# Reading the interface between a minibinder and an Hpt domain

The target, an Hpt domain protein from Bacillota: MTVQQYYAAIGADYNEVIRRLGNEDRIRRFLLKFPADQSFSTLCHSLAENQYEEAFRAAHSLKGISMNLGLTPLAESSSAVTEALRAGPPSEDIGPLFAQLEGDYNTILAAIQGLSQA

The starting minibinder, 93 residues long: GLTEEERESEEMARKQPPNPILEEMKRERLEHLRERLEDIRERRERDLSEEEFREKMRELKRDKRRHFENFRGNVPGLFKEKREIEKEIREVE

Predicted starting complex, target first:
């Protein structure tokens, strides 16, 4: 799977990302580094412990990485969780927003397996 | 100085744990913007029409704004870098 095919498969804009990073090798290198980022695991652990300030910072970091790599579904779901936590404890059940983020994260991670074989 | 929005961004960024992947991406995206600026400068003297030059500079400036927006609140020190590249852009124009 090429980098261009990867972005098509996840419904994202390859041309925007190539413009940011200049070449496919740089994009591939960062995509292959993405699984090592700890923002998602930190978000999960902090939410389970009701540590909403830490959860906010983790979601915000995940949004930042997702935006920079053009991982549009995860960037959007991370943004929704970020906004729900910005003022501290969420006023409504965050479960549906987190479920969307978790699904997007798992999809993005699974698709990276196809990228390593290109 | 910094606008109120820029001050809030720097304050939030200082409270974030360091993220080495984000720091590396910031450095490499900014390096790429500078490479593009240099290419535009060289091509202006060689083979770009004035309209092509203006269009490429518009695209670069848009991508610069998006760069700093994309790291807002996550990486400290953005606004020093922003001032530096804005000076470099003015020197090409």
């Amino acid at each position: 799977m090429t980098v261009q095919q990867y972005y098509a498969a996840i419904g994202a804009d390859y041309n925007e990302v190539i413009r940011r990073l200049g070449n496919e090798d740089r994009i591939r290198r960062f995509l292959l580094k993405f699984p090592a980022d700890q923002s998602f695991s930190t978000l999960c652990h902090s939410l389970a412990e009701n540590q909403y300030e830490e959860a906010f910072r983790a979601a915000h970091s995940l949004k930042g990485i997702s935006m920079n790599l053009g991982l549009t579904p995860l960037a959007e779901s991370s943004s929704a969780v970020t906004e729900a936590l910005r003022a501290g404890p969420p006023s409504e059940d965050i479960g549906p927003l987190f479920a969307q983020l978790e699904g997007d994260y798992n999809t993005i991670l699974a698709a990276i397996q196809g990228l390593s074989q290109a | 100085g910094l606008t109120e929005e820029e001050r809030e961004s720097e304050e939030m960024a200082r409270k974030q744990p360091p993220n080495p992947i984000l720091e590396e991406m910031k450095r490499e995206r900014l390096e790429h913007l500078r490479e593009r600026l240099e290419d535009i400068r060289e091509r202006r003297e060689r083979d770009l029409s004035e309209e092509e030059f203006r269009e490429k500079m518009r695209e670069l400036k848009r991508d610069k704004r998006r760069h700093f927006e994309n790291f807002r609140g996550n990486v400290p020190g953005l606004f020093k870098e922003k001032r530096e590249i804005e000076k470099e852009i003015r020197e090409v124009e």

The target site is mostly helical. Its Leu21, Phe30, Ile65 and Leu69 form a hydrophobic patch, bordered by basic Arg19, Arg20, Arg26, Arg29 and Lys33, while Phe56, Arg57 and His60 extend the surface. The binder lays helix 2 across the patch, with further contacts from helices 1 and 3 and its loops.

All structures and binding effects here are computed, not measured, and may be mistaken. Each trial mutates the running best, initially the starting binder, and only improvements are carried forward.

## Trial 1: I21H

Binder Ile21, in helix 2, rests against target Lys33 and Asp37. After I21H, predicted binding is on par with that of the running best. Histidine keeps only the Lys33 contact, suggesting that packing against Asp37 matters little here.

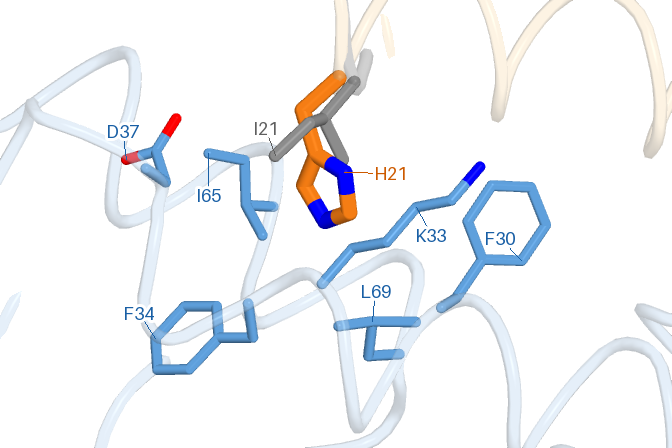
I21H near target Lys33 and Asp37, with the old side chain gray, the new one orange and target residues blue. The close-ups each come from a single predicted structure, whose polar contacts are dashed; some don't hold up in repeat predictions, and the text doesn't count them.

## Trial 2: R66E

Binder Arg66, in helix 3, forms a salt bridge with target Glu16 and lies near target Arg19. With R66E, predicted binding improves, and this becomes the running best. Glutamate reverses both relationships, pairing with Arg19 while sitting near the like-charged Glu16. The trade probably pays because the target's adjacent Arg19 and Arg20 make this edge positive overall.

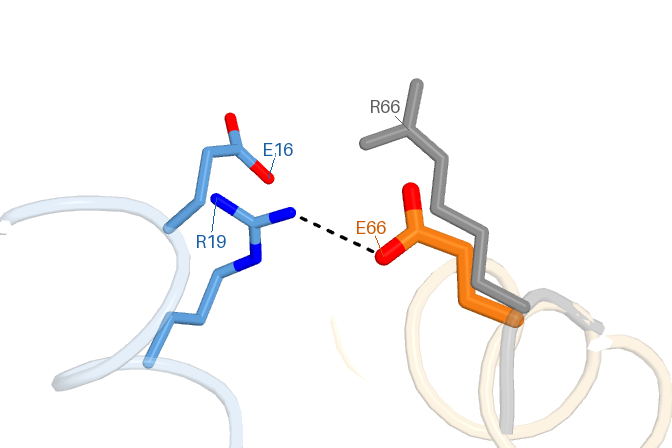
R66E with target Glu16 and Arg19.

## Trial 3: N70D

Binder Asn70, in helix 3, makes a backbone hydrogen bond to target Asn68. Given N70D, binding is expected to be unaltered. Aspartate only grazes target Arg20, Gly64, Met67 and Asn68, so the hydrogen bond seems dispensable, and the added charge finds no firm partner.

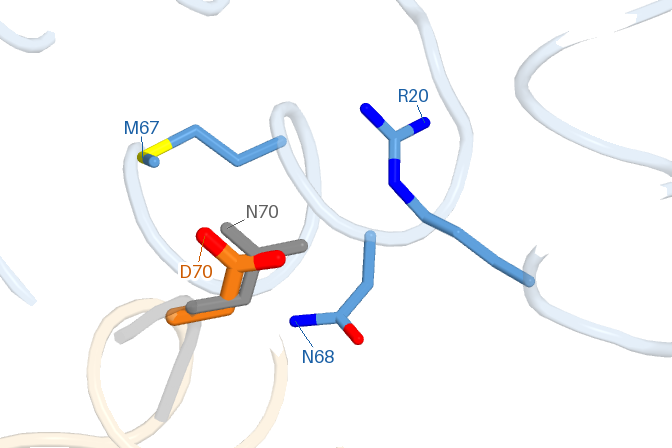
N70D with target Arg20, Met67 and Asn68.

## Trial 4: N19R and H32Q

Binder loop residue Asn19 hydrogen-bonds to target Asp37 and Ser61. Binder His32, in helix 2, bonds to the target's Arg19 backbone and lies against its Leu21 and Gly22. With N19R and H32Q, the modelled hold on the target loosens greatly.

The arginine bonds to target Ser39 instead, the glutamine makes only glancing contact, and packing shifts elsewhere. Both positions give up their partners, so either could be responsible.

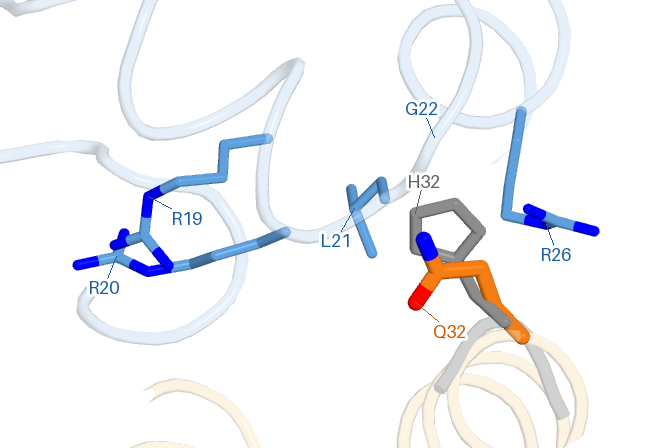
H32Q with target Arg19, Leu21 and Gly22.

## Trial 5: M25L and N70H

Binder Met25, in helix 2, sits against target Phe30, Asn68 and Leu69, while binder Asn70 has its backbone bond to Asn68. For binding, M25L with N70H is predicted to be beneficial, and both join R66E in the running best.

Leucine keeps methionine's partners and adds target Leu21. Histidine settles against target Arg20 and Met67, and binder Leu22 gains target Ser61. Fuller packing is the likely reason, though neither mutation can be credited separately.

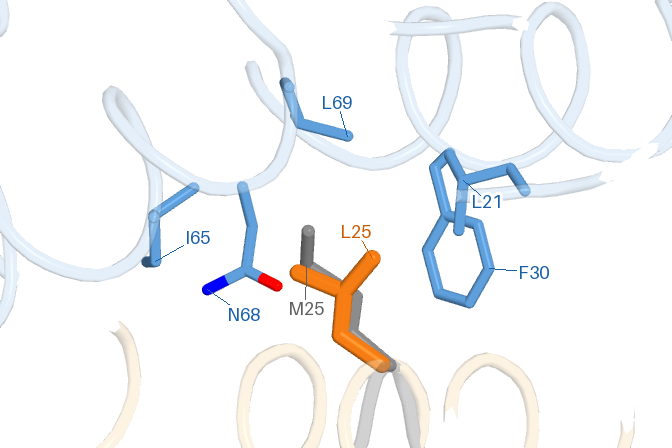
M25L with target Leu21, Phe30, Asn68 and Leu69.

## Trial 6: R29H and R72Q

Binder Arg29, in helix 2, lies along target Leu21 and the like-charged Arg20, and hydrogen-bonds to target Asn68. Binder loop residue Arg72 brushes target His60. Following R29H and R72Q, computed affinity decreases sharply from the running best.

Histidine retains only Arg20, which binder Glu66 and His70 both lose. Glutamine stays as peripheral as the arginine it replaces, making position 29 the likelier cause.

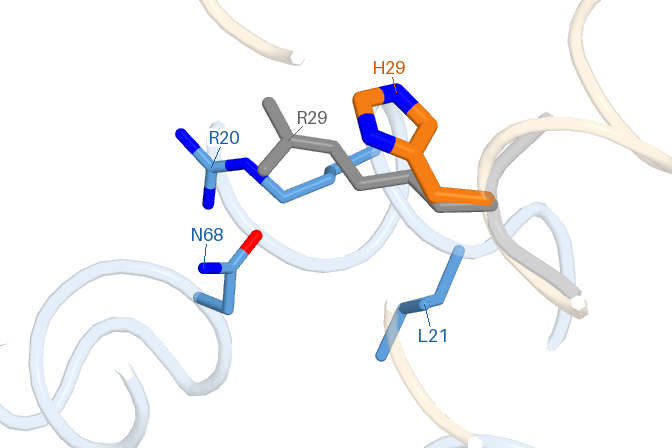
R29H with target Arg20, Leu21 and Asn68.

## Trial 7: K15A

Binder Lys15, in helix 1, scarcely reaches target Arg57. Predicted binding after K15A matches that of the running best. Alanine is equally marginal, and binder Gln16 loses its bond to the Arg57 backbone amid other small shifts. The lysine side chain apparently contributes little.

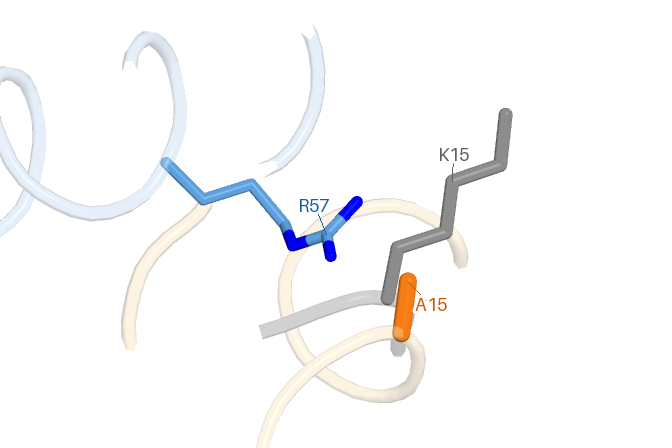
K15A with target Arg57.

## Trial 8: K15H

The same binder lysine, at the fringe of target Arg57, now becomes histidine. With K15H, predicted binding holds. A backbone hydrogen bond to Arg57 appears without evident benefit, again suggesting a permissive position.

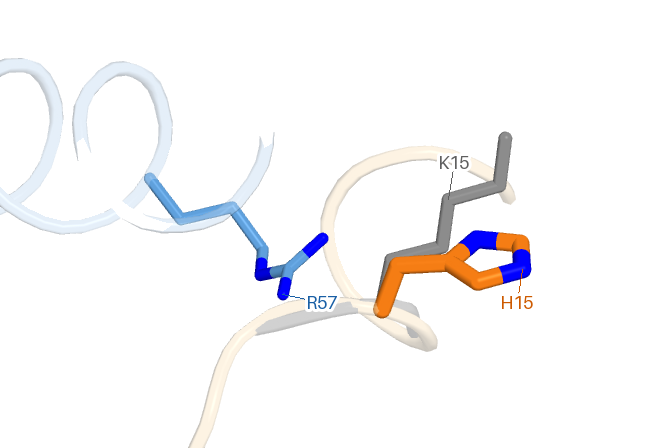
K15H with target Arg57.

## Trial 9: Q16G and F71M

Binder loop residue Gln16 leans on target Arg57, hydrogen-bonding to its backbone and to target Ser61. Binder Phe71, in helix 3, contacts target Asn68. Given Q16G and F71M, the model expects essentially unaltered binding.

Both replacements make only faint contact. A new bond from binder Asn74 to target Ser61 may compensate, although Asn74 also loses its bond to the target's His60 backbone. The contacts do not fully explain this tolerance.

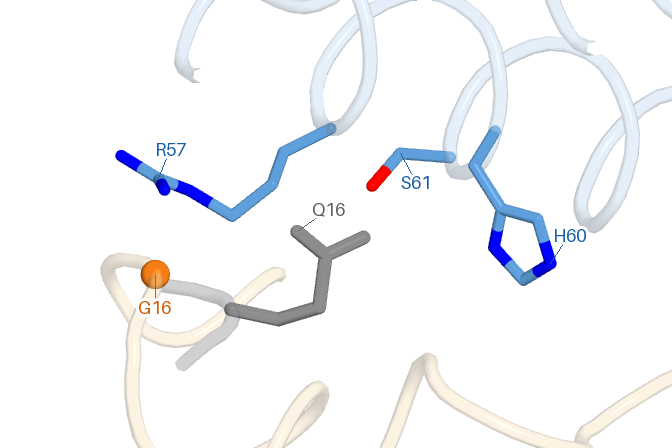
Q16G with target Arg57, His60 and Ser61.

## Trial 10: P17Q and L25V

Binder loop residue Pro17 skims target Arg57, while binder Leu25 nestles among target Leu21, Phe30, Asn68 and Leu69. With P17Q and L25V, the predicted hold is about unchanged.

Glutamine finds no lasting partner, and the shorter valine reaches only Phe30 and Asn68. New packing of binder Ile21 against target Ala36 and Ile65 may offset the loss.

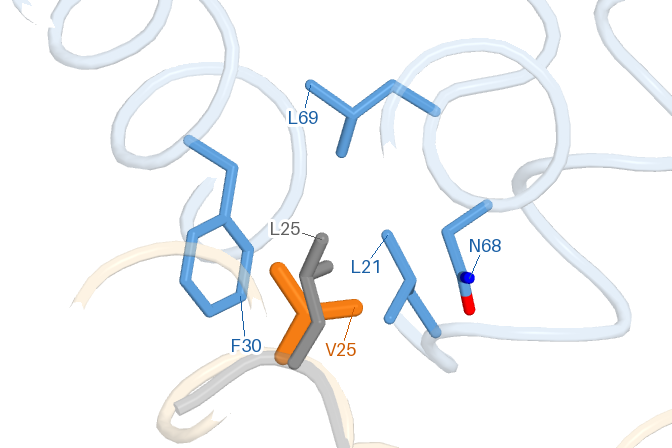
L25V with target Leu21, Phe30, Asn68 and Leu69.

## Trial 11: H32E

Binder His32 covers target Leu21 and Gly22 and bonds to the target's Arg19 backbone. H32E is predicted to be highly detrimental to binding. Glutamate exchanges those contacts for a salt bridge with target Arg26. Charge pairing apparently cannot replace a ring lying against the backbone that glycine leaves exposed.

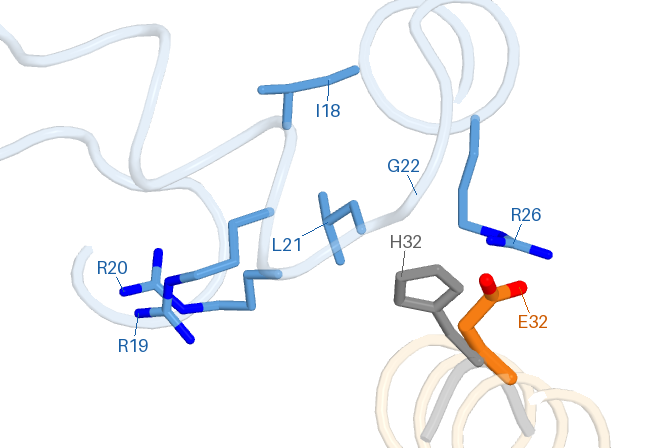
H32E with target Arg19, Leu21, Gly22 and Arg26.

## Trial 12: M12L and H32Y

Binder Met12, in helix 1, touches target Phe56 and His60, and binder His32 meets target Arg19, Leu21 and Gly22. Following M12L and H32Y, computed affinity is maintained relative to the running best.

Leucine keeps Phe56 alone. Tyrosine lacks histidine's hydrogen bond but spreads over target Arg20, Leu21 and Gly22. Set beside the glutamine and glutamate variants, this suggests that ring packing matters most at position 32.

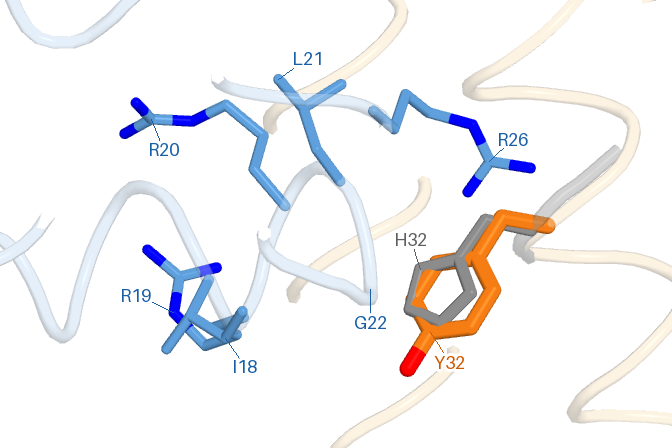
H32Y with target Arg20, Leu21 and Gly22.

## Trial 13: L25P

Binder Leu25 reaches from helix 2 to target Leu21, Phe30, Asn68 and Leu69. After L25P, predicted binding is far worse than that of the running best.

Proline touches only Phe30, and binder Leu22 loses target Ser61 and Gly64. The valine variant sheds many of the same contacts without penalty, so proline probably also distorts the helix, lacking the amide hydrogen that helical bonding needs.

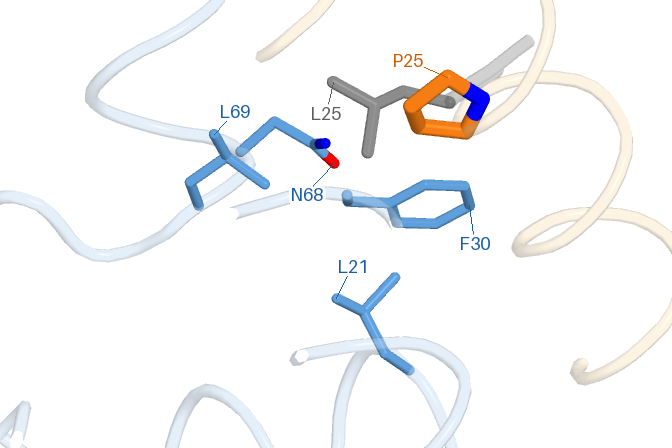
L25P with target Leu21, Phe30, Asn68 and Leu69.

## Trial 14: R29M and R36Y

In binder helix 2, Arg29 engages target Arg20, Leu21 and Asn68, while Arg36 just reaches target Arg19. With R29M and R36Y, predicted binding worsens.

Methionine only skims Arg20 and Leu21, without the Asn68 bond, and tyrosine has no stable contact. Binder Glu31 and Glu35 gain salt bridges to target Arg26, evidently too little to compensate. As in trial 6, losing arginine's reach and polar tip at position 29 is a plausible cause, but neither trial isolates it.

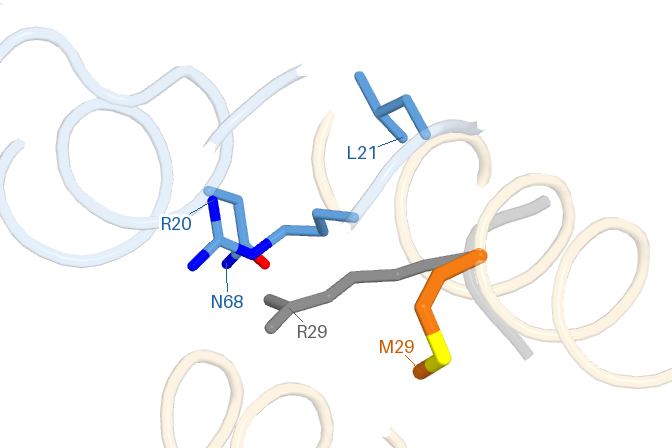
R29M with target Arg20, Leu21 and Asn68.

## Trial 15: G73S and N74G

In a binder loop, Gly73 grazes target His60, while Asn74 rests on that histidine and hydrogen-bonds to its side chain and backbone. Given G73S and N74G, the model expects diminished binding.

Both new residues hardly meet His60, and binder Met12 loses it too. Releasing His60 probably explains the decline, although moving a glycine could also reshape the loop.

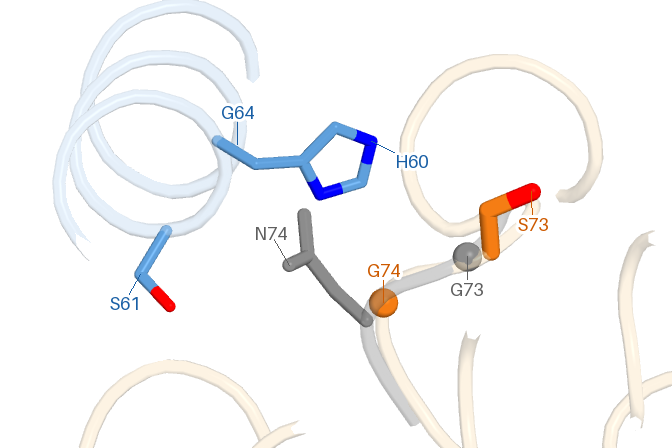
N74G and G73S with target His60, Ser61 and Gly64.

## Trial 16: N74H

Binder Asn74, packed and bonded against target His60, now changes alone. With N74H, the modelled hold is unchanged. Histidine loses the backbone bond but keeps the packing and the other hydrogen bond, and binder Gln16 also engages His60. A polar partner for that ring seems sufficient.

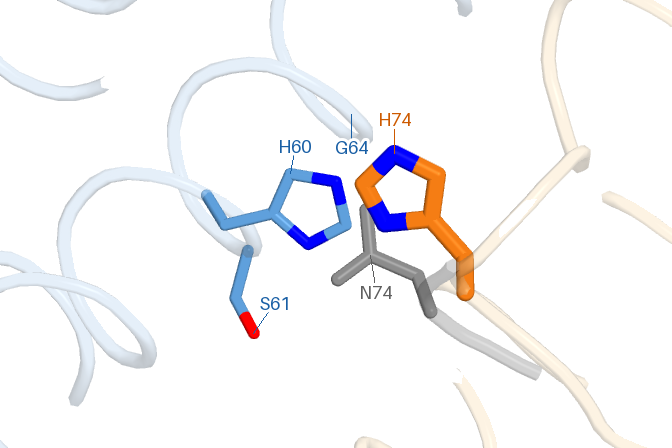
N74H with target His60, Ser61 and Gly64.

## Trial 17: I21K and D63Y

Binder Ile21 contacts target Lys33 and Asp37, while binder Asp63, in helix 3, forms a salt bridge with target Arg19. Together, I21K and D63Y are predicted to be severely detrimental to binding.

The variant cannot be placed reliably on the target, so its contacts are unknown. Lysine might repel Lys33, and tyrosine removes a charge that complements Arg19, but both explanations are conjecture.

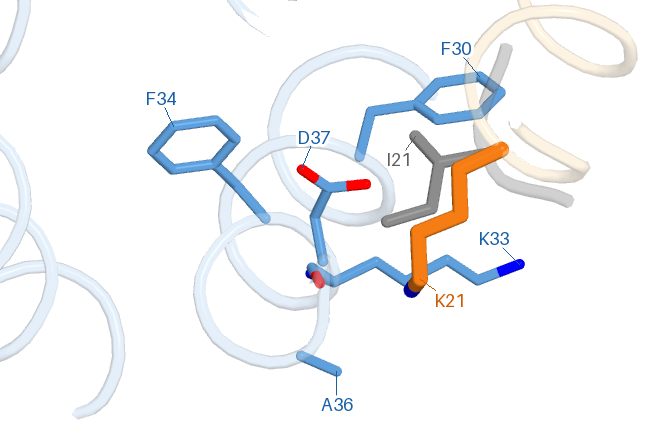
I21K, with the variant overlaid on the earlier design's pose, near target Lys33 and Asp37.

## Trial 18: Q16H and E24R

Binder Gln16 bonds to target Arg57 and Ser61. Binder Glu24, in helix 2, pairs with the target's Arg29 and Lys33 and touches its Phe30. Following Q16H and E24R, predicted affinity decreases from the running best.

Histidine rests on Arg57 without hydrogen bonds. Arginine keeps Phe30 but brings positive charge beside Lys33. Since position 16 tolerates glycine in trial 9, the charge reversal is the likelier cause.

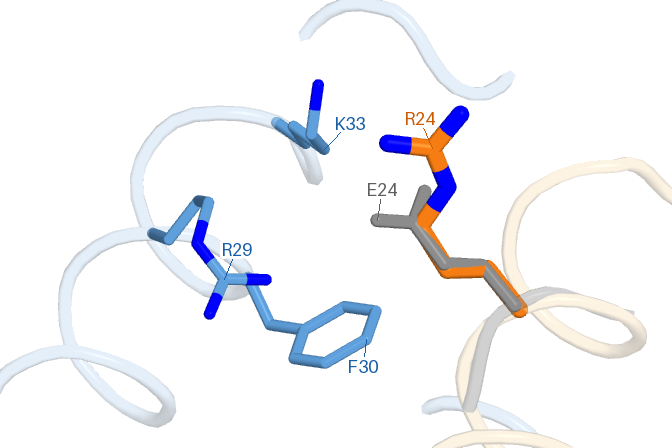
E24R with target Arg29, Phe30 and Lys33.

## The final design and what the target wants

The overall best carries R66E, M25L and N70H. It has a confidently modelled interface and is predicted to bind far better than the start.

Its sequence: GLTEEERESEEMARKQPPNPILEELKRERLEHLRERLEDIRERRERDLSEEEFREKMRELKRDKREHFEHFRGNVPGLFKEKREIEKEIREVE

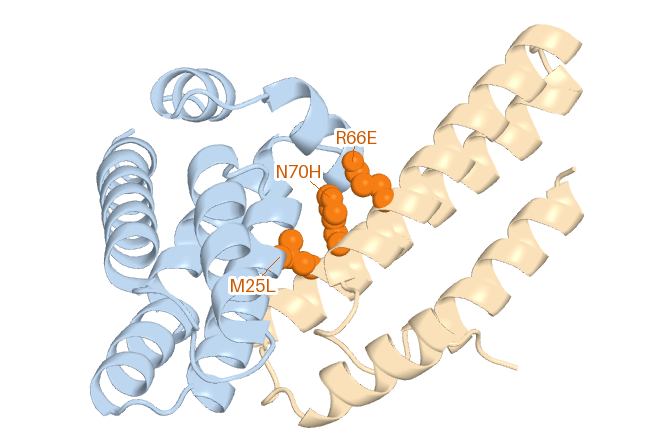
The final complex, with the target pale blue, the binder pale orange and the side chains changed by M25L, R66E and N70H as orange spheres.

The predictions favor an unbroken binder helix 2 with a hydrophobic residue at position 25 against target Phe30. Leucine there, together with histidine at 70, does best among the variants tried. They also favor a ring at 32, histidine or apparently tyrosine, over target Leu21 and Gly22, and probably arginine at 29 to reach target Asn68.

Around this core, they favor acids facing the target's basic rim: most clearly binder Glu66 near target Arg19 and Arg20 and, judging from paired mutations, binder Glu24 and Asp63. Binder position 74 suits asparagine or histidine as a partner for target His60, while positions 12, 15, 16, 17 and 71 tolerate the changes tried in otherwise neutral variants.

The predictions argue against proline at binder position 25 and glutamate at 32, despite its salt bridge. Less certainly, they disfavor positive charge at 21 or 24, shorter side chains at 29 and glycine at 74.